# Tuning a nanobody against Helicobacter ribonuclease P protein

The target is the protein component of ribonuclease P from Helicobacter: MKLDSLKTKLEFDFVYKNAKKFFYKHFILYALRISHHQPPHFRDKKILQSIQSRKAAIYLGFSISRKIGKANKRNLLKRRIKAIVYENSAHYEGLIFIFVAKDGATSLAFPMLKRDVLSAFTRAYDMLCFPSQKSSLKKRYECY

The starting binder is a nanobody: EVQLVESGGGLVQAGGSLRLSCVASGIRVKDHRLAWYRQPPGNERDWVATIILDVTIIADSVKGRFTVSRDNAKNTLYLQMNSLEPEDTATYYCWDKNTRIWGQGTLVTVSS

Modelled complex:
Amino acid sequence: MKLDSLKTKLEFDFVYKNAKKFFYKHFILYALRISHHQPPHFRDKKILQSIQSRKAAIYLGFSISRKIGKANKRNLLKRRIKAIVYENSAHYEGLIFIFVAKDGATSLAFPMLKRDVLSAFTRAYDMLCFPSQKSSLKKRYECY
Amino acid sequence: EVQLVESGGGLVQAGGSLRLSCVASGIRVKDHRLAWYRQPPGNERDWVATIILDVTIIADSVKGRFTVSRDNAKNTLYLQMNSLEPEDTATYYCWDKNTRIWGQGTLVTVSS
């Protein structure tokens, strides 16, 4: 299972503009389908195509302000979230995520962080992706 | 062979409660991401609830009225539906994301 990152400010801005938001006490999760999204603007279409060309199953970006914590704590937070998502990656295929940290995120105990991250990513998937009911359609339409 | 078999559906008056069961074979429910969906007559299937590990997630349209749980010893997923409304009338399906297998469904009819 391939997990990749968002690379540029343009990619982040595109996701912020088009994503659904999921609010938690210590973070906001932005989520957007890799496929089936049709941007109305040519530039946005080109940005999405550039993301899609990297052929990852999941994309994950981070917005963790210096005000949230020291660099080591911010990096630990990133590593923990990546590990949780990687371990469960079969459940979240087809989505682009941005994790935006809020106050207290770097101080959250790992079991509580894991619970909130699983809840947020799973809710995003279940709200954005559905199995098809039509007999002529393949199950790939869940989020692929 | 994986099978999911729903039961517990039926006719109930508005305001009433039902508990649906989904008995699994060929998998362990404790290790899988499981969900309830419903399909109102003439409409698309809608997501209702999901359970993964110790985490449960309920669709906003039924939050506060429905809960999802499982009994690992009985290898069974449950949907507890309270304060039922006519709009909850649908065929309810359990679904296992890991194997992508659906149950056959159980009909719930809520009369006014």

The site is a largely helical surface around the target's His91 and its Arg115 to Met127 stretch, with a loop carrying Pro131 alongside. Residues are numbered sequentially along each chain, without an antibody numbering scheme. Every mutation is made in the parent, the best nanobody so far.

All structures and binding effects here are computed, and only experiments could confirm them.

## CDR1 and CDR3 beside the target's His91

Problem: What does R33T/K97W do?

Solution: It is predicted to impair binding. The nanobody's Arg33 and Lys97 both rest against target His91 and Tyr125, and Arg33 pairs with target Asp126. Losing two positive charges near that acid may be costly, but the mutant has no reliable pose to inspect.

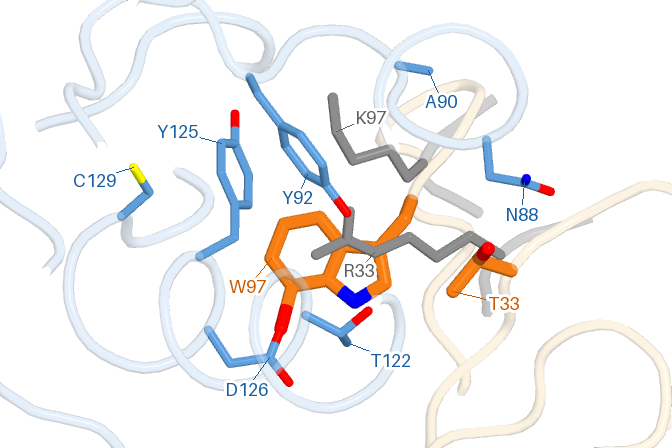
R33T/K97W near target Tyr125 and Asp126, with old side chains gray, new ones orange and target residues blue. Throughout, dashed lines are the polar contacts of just the one model drawn; the text counts only contacts that most of the models share.

Problem: How does R33I/N98G fare?

Solution: It comes out behind in the prediction. Isoleucine cannot reproduce Arg33's salt bridge or side-chain hydrogen bond, while glycine may loosen CDR3, where Asn98 only grazes target His91. Again the pose is too uncertain to assign blame.

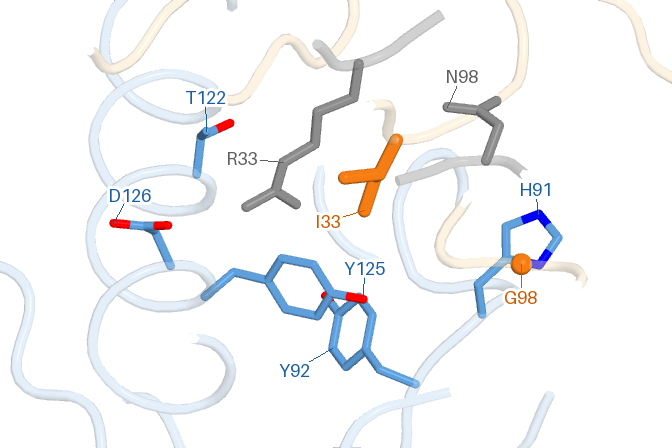
R33I/N98G near target His91 and Asp126.

## CDR2 and its neighbours along the helix

Problem: Does V55T/I57V change anything?

Solution: Predicted binding is essentially unchanged, and the parent stays. Val57 keeps isoleucine's contacts with target Ser119, Thr122 and Arg123. Thr55 gives up target Arg115 but holds Leu118 and Ser119. Both replacements are compact and branched like the originals, which probably explains the tolerance.

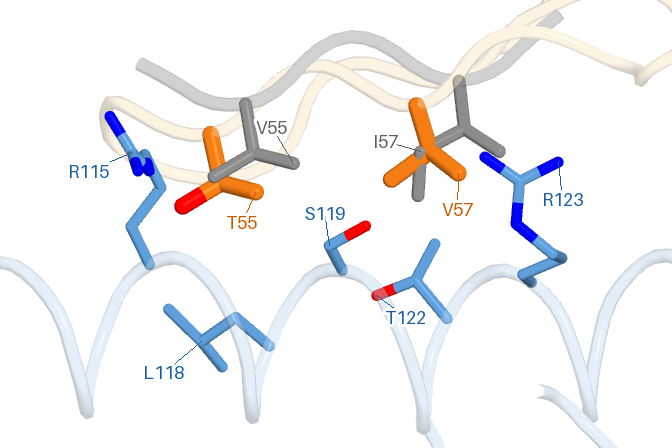
V55T/I57V against target Leu118, Ser119 and Thr122.

Problem: What happens with L53E/T99N?

Solution: The mutant is expected to be a much stronger binder and becomes the parent. Leu53 hardly reaches target Leu118, whereas Glu53 forms a salt bridge with target Lys114. Position 99 has no stable contact before or after, so the new charge pair is the likelier cause, even as the nanobody's Arg33 leaves target Tyr125.

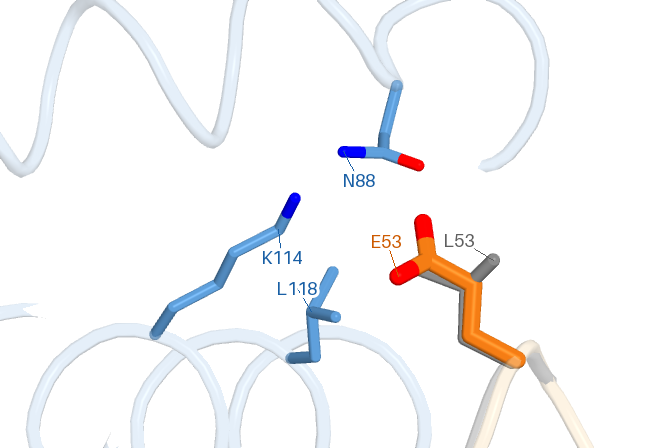
L53E near target Lys114 and Leu118.

Problem: What about V55F/K97M?

Solution: It falls far behind in the prediction. Phe55 trades target Ser119 for Lys114, and Met97 touches target His91 and Tyr125 but cannot make the salt bridge that Lys97 now has with Asp126. The pose shifts, breaking the hydrogen bond from nanobody Thr50 to that same aspartate. Extra bulk and lost charge could both contribute.

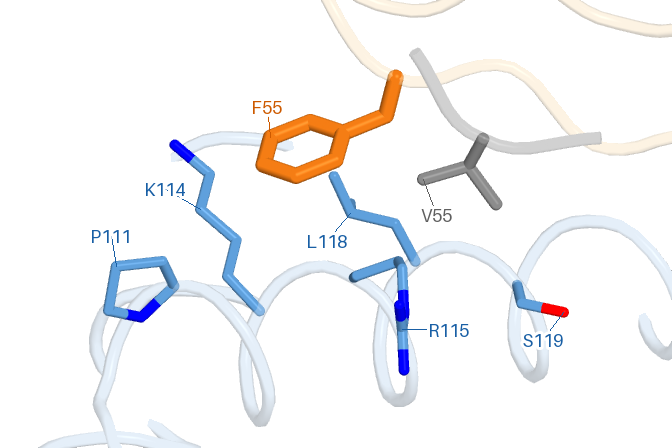
V55F beside target Lys114, Arg115 and Leu118.

Problem: How does E53L/R100K compare?

Solution: It is predicted to impair binding severely, and no dependable pose emerges. The parent's Glu53 pairs with target Lys114, and its Arg100 with target Glu142. Lysine keeps its position's charge while leucine does not, making E53L the more natural suspect.

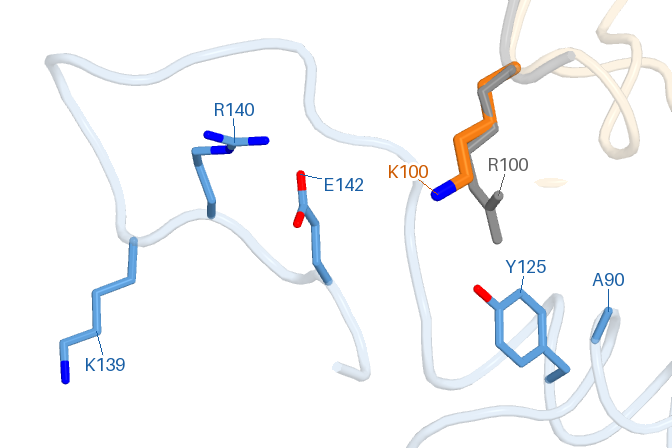
R100K near target Lys139 and Glu142.

Problem: What is the effect of I52L/I57T?

Solution: A much weaker binder is expected. Position 52 goes from faint contacts with target Asn88 and Thr122 to resting on His91. Thr57 gains a hydrogen bond to target Asp126 but loses Ser119, and nanobody Trp47 leaves target Met127. The new bond may be poor compensation for a nonpolar side chain on the helix.

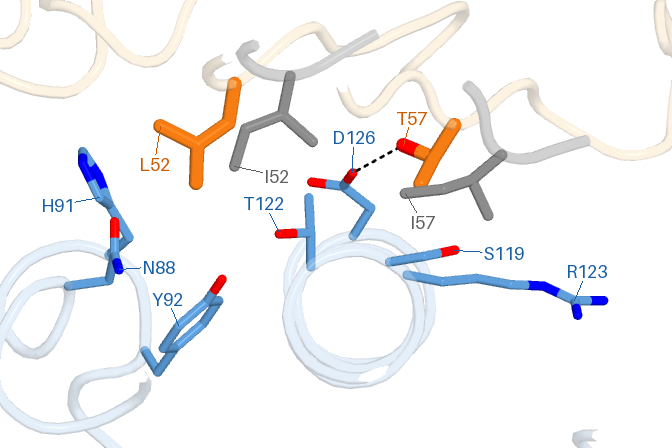
I52L/I57T near target His91, Thr122 and Asp126.

Problem: And R33N/I52L?

Solution: The prediction is level with the parent, which is retained. Arg33 simply leans on target His91, while Asn33 also hydrogen-bonds to it. Leu52 only brushes the target. Since leucine is tolerated here, I57T looks the likelier problem in the previous mutant.

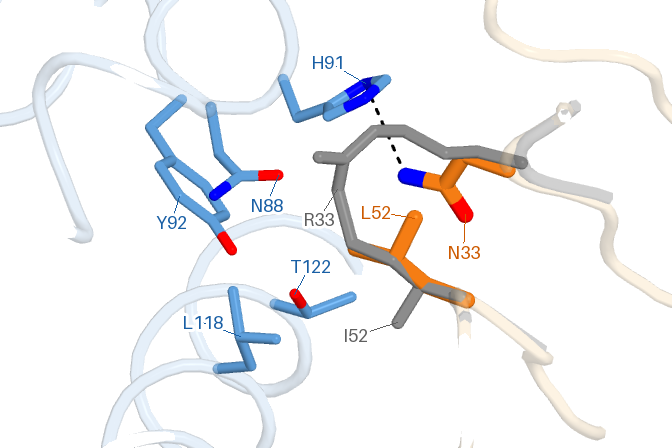
R33N/I52L near target Asn88, His91 and Thr122.

## Around the target's Pro131 and across the CDRs

Problem: What does W95F/R100K do?

Solution: It is predicted to improve binding, and both mutations carry forward. Phe95 sits on target Pro131 just as tryptophan does, a common pairing of aromatic ring and proline. Lys100 lacks arginine's salt bridge to target Glu142, so the contacts do not explain the gain.

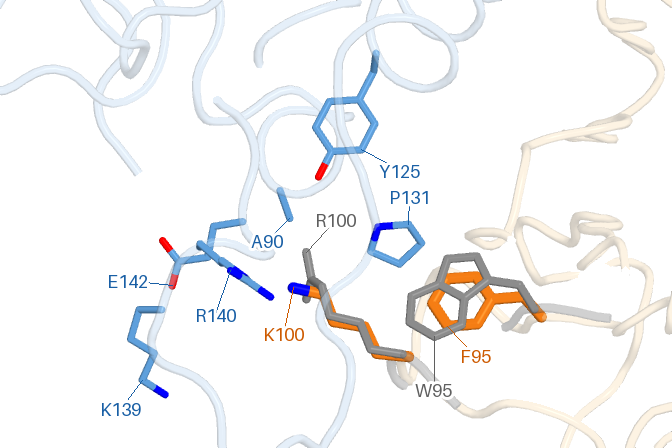
W95F/R100K near target Pro131 and Glu142.

Problem: How does E53R/N98L fare?

Solution: It comes out far behind in the prediction, without a trustworthy pose. Arginine replaces the acid paired with target Lys114 and would probably repel that lysine. Leucine replaces Asn98, which scarcely meets target His91. The result fits a preference for acid at 53, though N98L may share the cost.

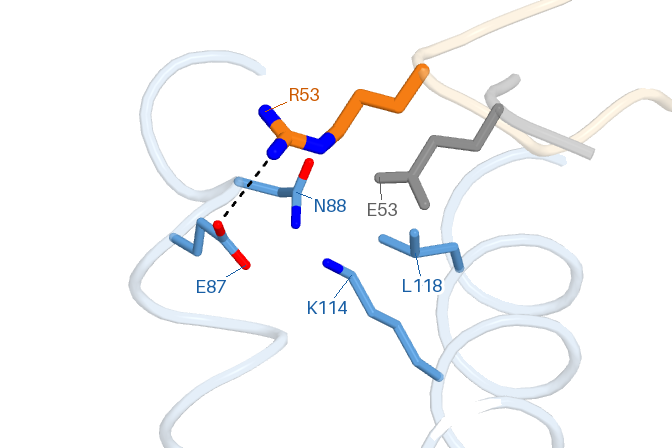
E53R near target Glu87 and Lys114.

Problem: What comes of R33T/F95W?

Solution: A stronger binder is expected, and it becomes the parent. Thr33 drops arginine's contacts with target Asn88 but still touches and hydrogen-bonds to His91. The restored Trp95 stays on target Pro131, and nanobody Glu53 settles against target Leu118. Neither mutation is isolated, but R33T's earlier setback may have come from K97W or from that different parent.

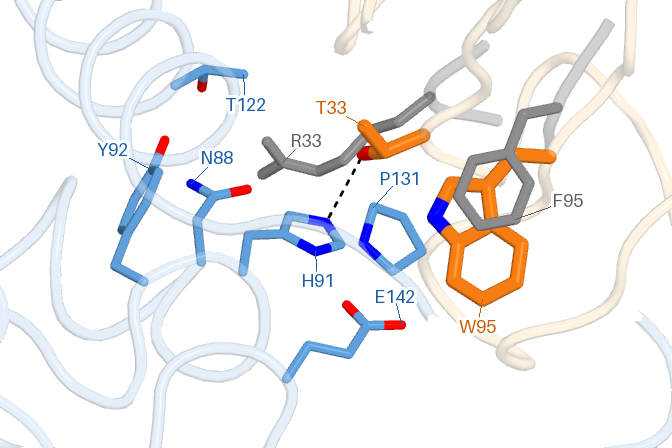
R33T/F95W near target His91 and Pro131.

## The helical face from Arg115 to Asp126

Problem: What happens with V55Y/I58P?

Solution: Predicted binding is greatly impaired. Tyr55 keeps target Arg115 and Leu118 but, like phenylalanine, loses Ser119. Pro58 loses the hydrogen bond between Ile58's backbone and target Arg123. A bulky ring and a constrained backbone could each unseat CDR2.

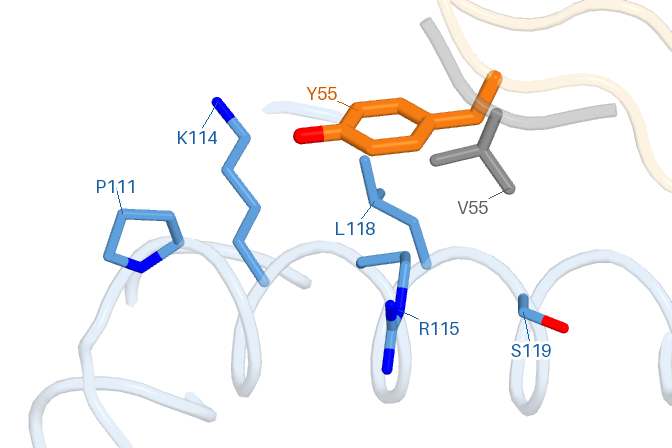
V55Y beside target Arg115, Leu118 and Ser119.

Problem: Where does T33Y/A59E land?

Solution: It lands behind the parent in the prediction. Tyr33 touches target His91 and Thr122 and moves its hydrogen bond from His91 to Asp126. Nanobody Lys97 loses its salt bridge to that aspartate, perhaps through competition. Ala59 just skims target Arg123, and Glu59 finds no lasting partner.

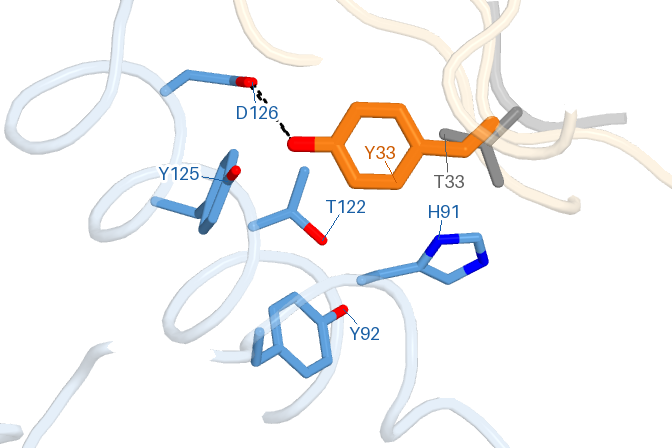
T33Y near target His91, Thr122 and Asp126.

Problem: How about I58E/K97Q?

Solution: This is expected to be a far weaker binder. Glu58 loses the backbone bond to target Arg123. Neutral Gln97 hydrogen-bonds to target Tyr92 in place of lysine's salt bridge to Asp126. The pose moves, and nanobody Trp47 also loses its bond to Asp126, suggesting that the network around this acid matters.

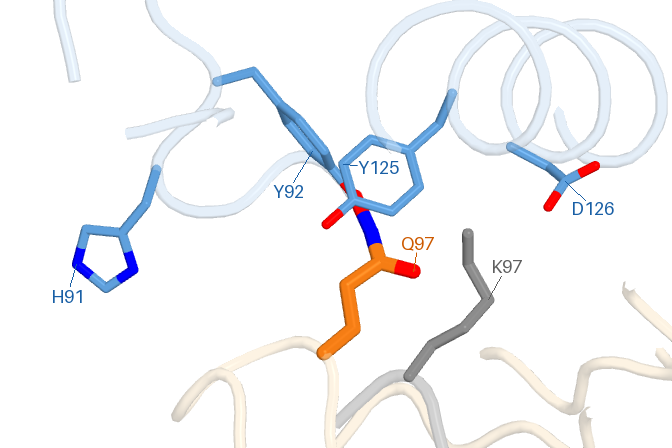
K97Q near target Tyr92, Tyr125 and Asp126.

Problem: What does T50W/W95M do?

Solution: It is predicted to impair binding heavily. Trp50 keeps threonine's contact with target Thr122 and hydrogen bond to Asp126, and adds His91 and Tyr125. But the pose shifts: position 95 moves from target Pro131 to Tyr144, and nanobody Tyr37 leaves the proline too. Added contact in one place seems not to offset a disrupted fit elsewhere.

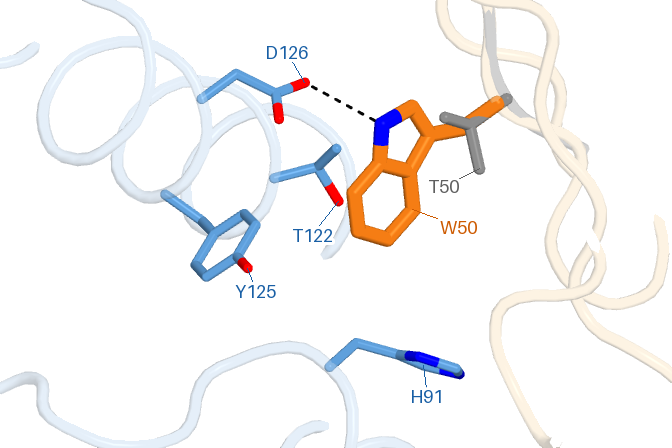
T50W near target Thr122 and Asp126, with the old binder laid onto the new pose.

Problem: And T50N/W95K?

Solution: The prediction puts it far behind. Asn50 loses threonine's hold on target Thr122 and Asp126. Lys95 finds a salt bridge with target Glu142, but in the altered pose it leaves target Pro131, as do nanobody Tyr37 and Trp102. Both nonaromatic replacements at 95 thus accompany a broken aromatic cluster, though each comes with a change at 50.

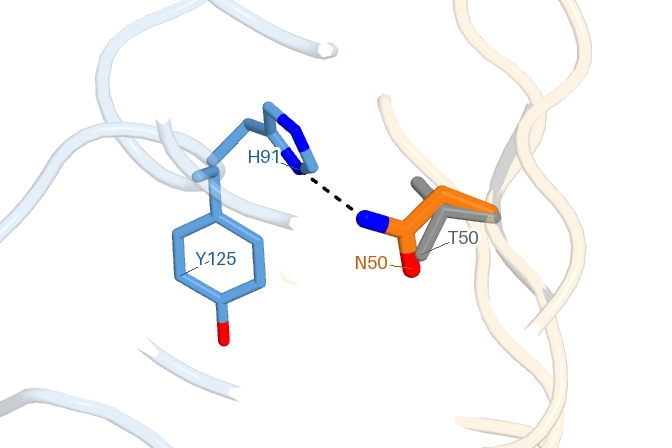
T50N near target His91 and Tyr125, with the old binder laid onto the new pose.

Problem: How does V55L/N98S compare?

Solution: A much weaker binder is predicted. Leu55 holds target Arg115 and Leu118 but loses Ser119, and nanobody Thr50 slips off target Thr122. Ser98, like asparagine, hardly meets target His91. Even leucine may be too long at 55, although an effect of serine on the shape of CDR3 remains possible.

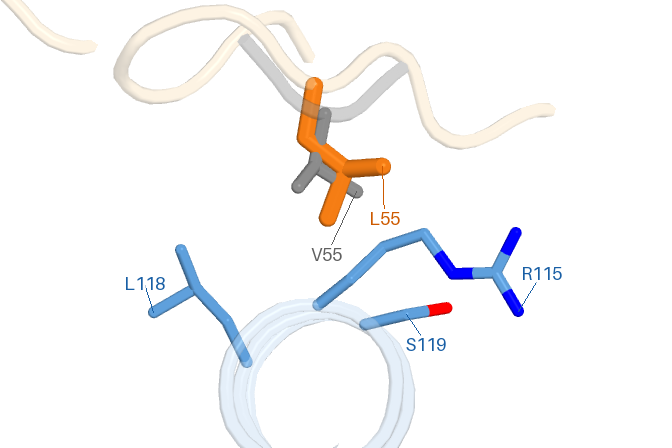
V55L beside target Arg115, Leu118 and Ser119.

## What this target wants

The best design carries R33T/L53E/T99N/R100K and is predicted to bind far better than the start, with a confidently modelled interface: EVQLVESGGGLVQAGGSLRLSCVASGIRVKDHTLAWYRQPPGNERDWVATIIEDVTIIADSVKGRFTVSRDNAKNTLYLQMNSLEPEDTATYYCWDKNNKIWGQGTLVTVSS

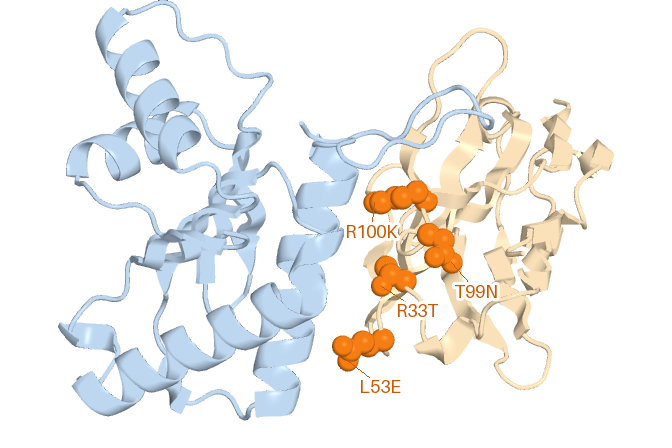
The final complex, with the target pale blue, the nanobody pale orange and side chains that differ from the start as orange spheres.

The predictions favor an acid at nanobody position 53, facing target Lys114. They also favor keeping Trp47, Thr50 and Lys97 around target Asp126, with the two hydrogen bonds and the salt bridge they provide. A small polar residue at 33 suits target His91.

Along the helix, the favored choices are compact, branched side chains: valine or threonine at nanobody position 55, and isoleucine or valine at 57. Nanobody Ile58 and Asp60 hold target Arg123 through a backbone bond and a salt bridge. At target Pro131, the predictions favor an aromatic residue at nanobody position 95, supported by Tyr37 and Trp102. The nanobody's Lys100 reaches target Glu142 in the final model, though that pairing comes and goes.

The changes to avoid on the nanobody, by these predictions, are removing the charge at 53 or 97, enlarging 55, putting threonine at 57, placing isoleucine or tyrosine at 33, and replacing Thr50, Ile58 or the ring at 95. Replacing Asn98 also appears only in mutants that fall behind. Because the mutations come in pairs, each of these preferences is an inference.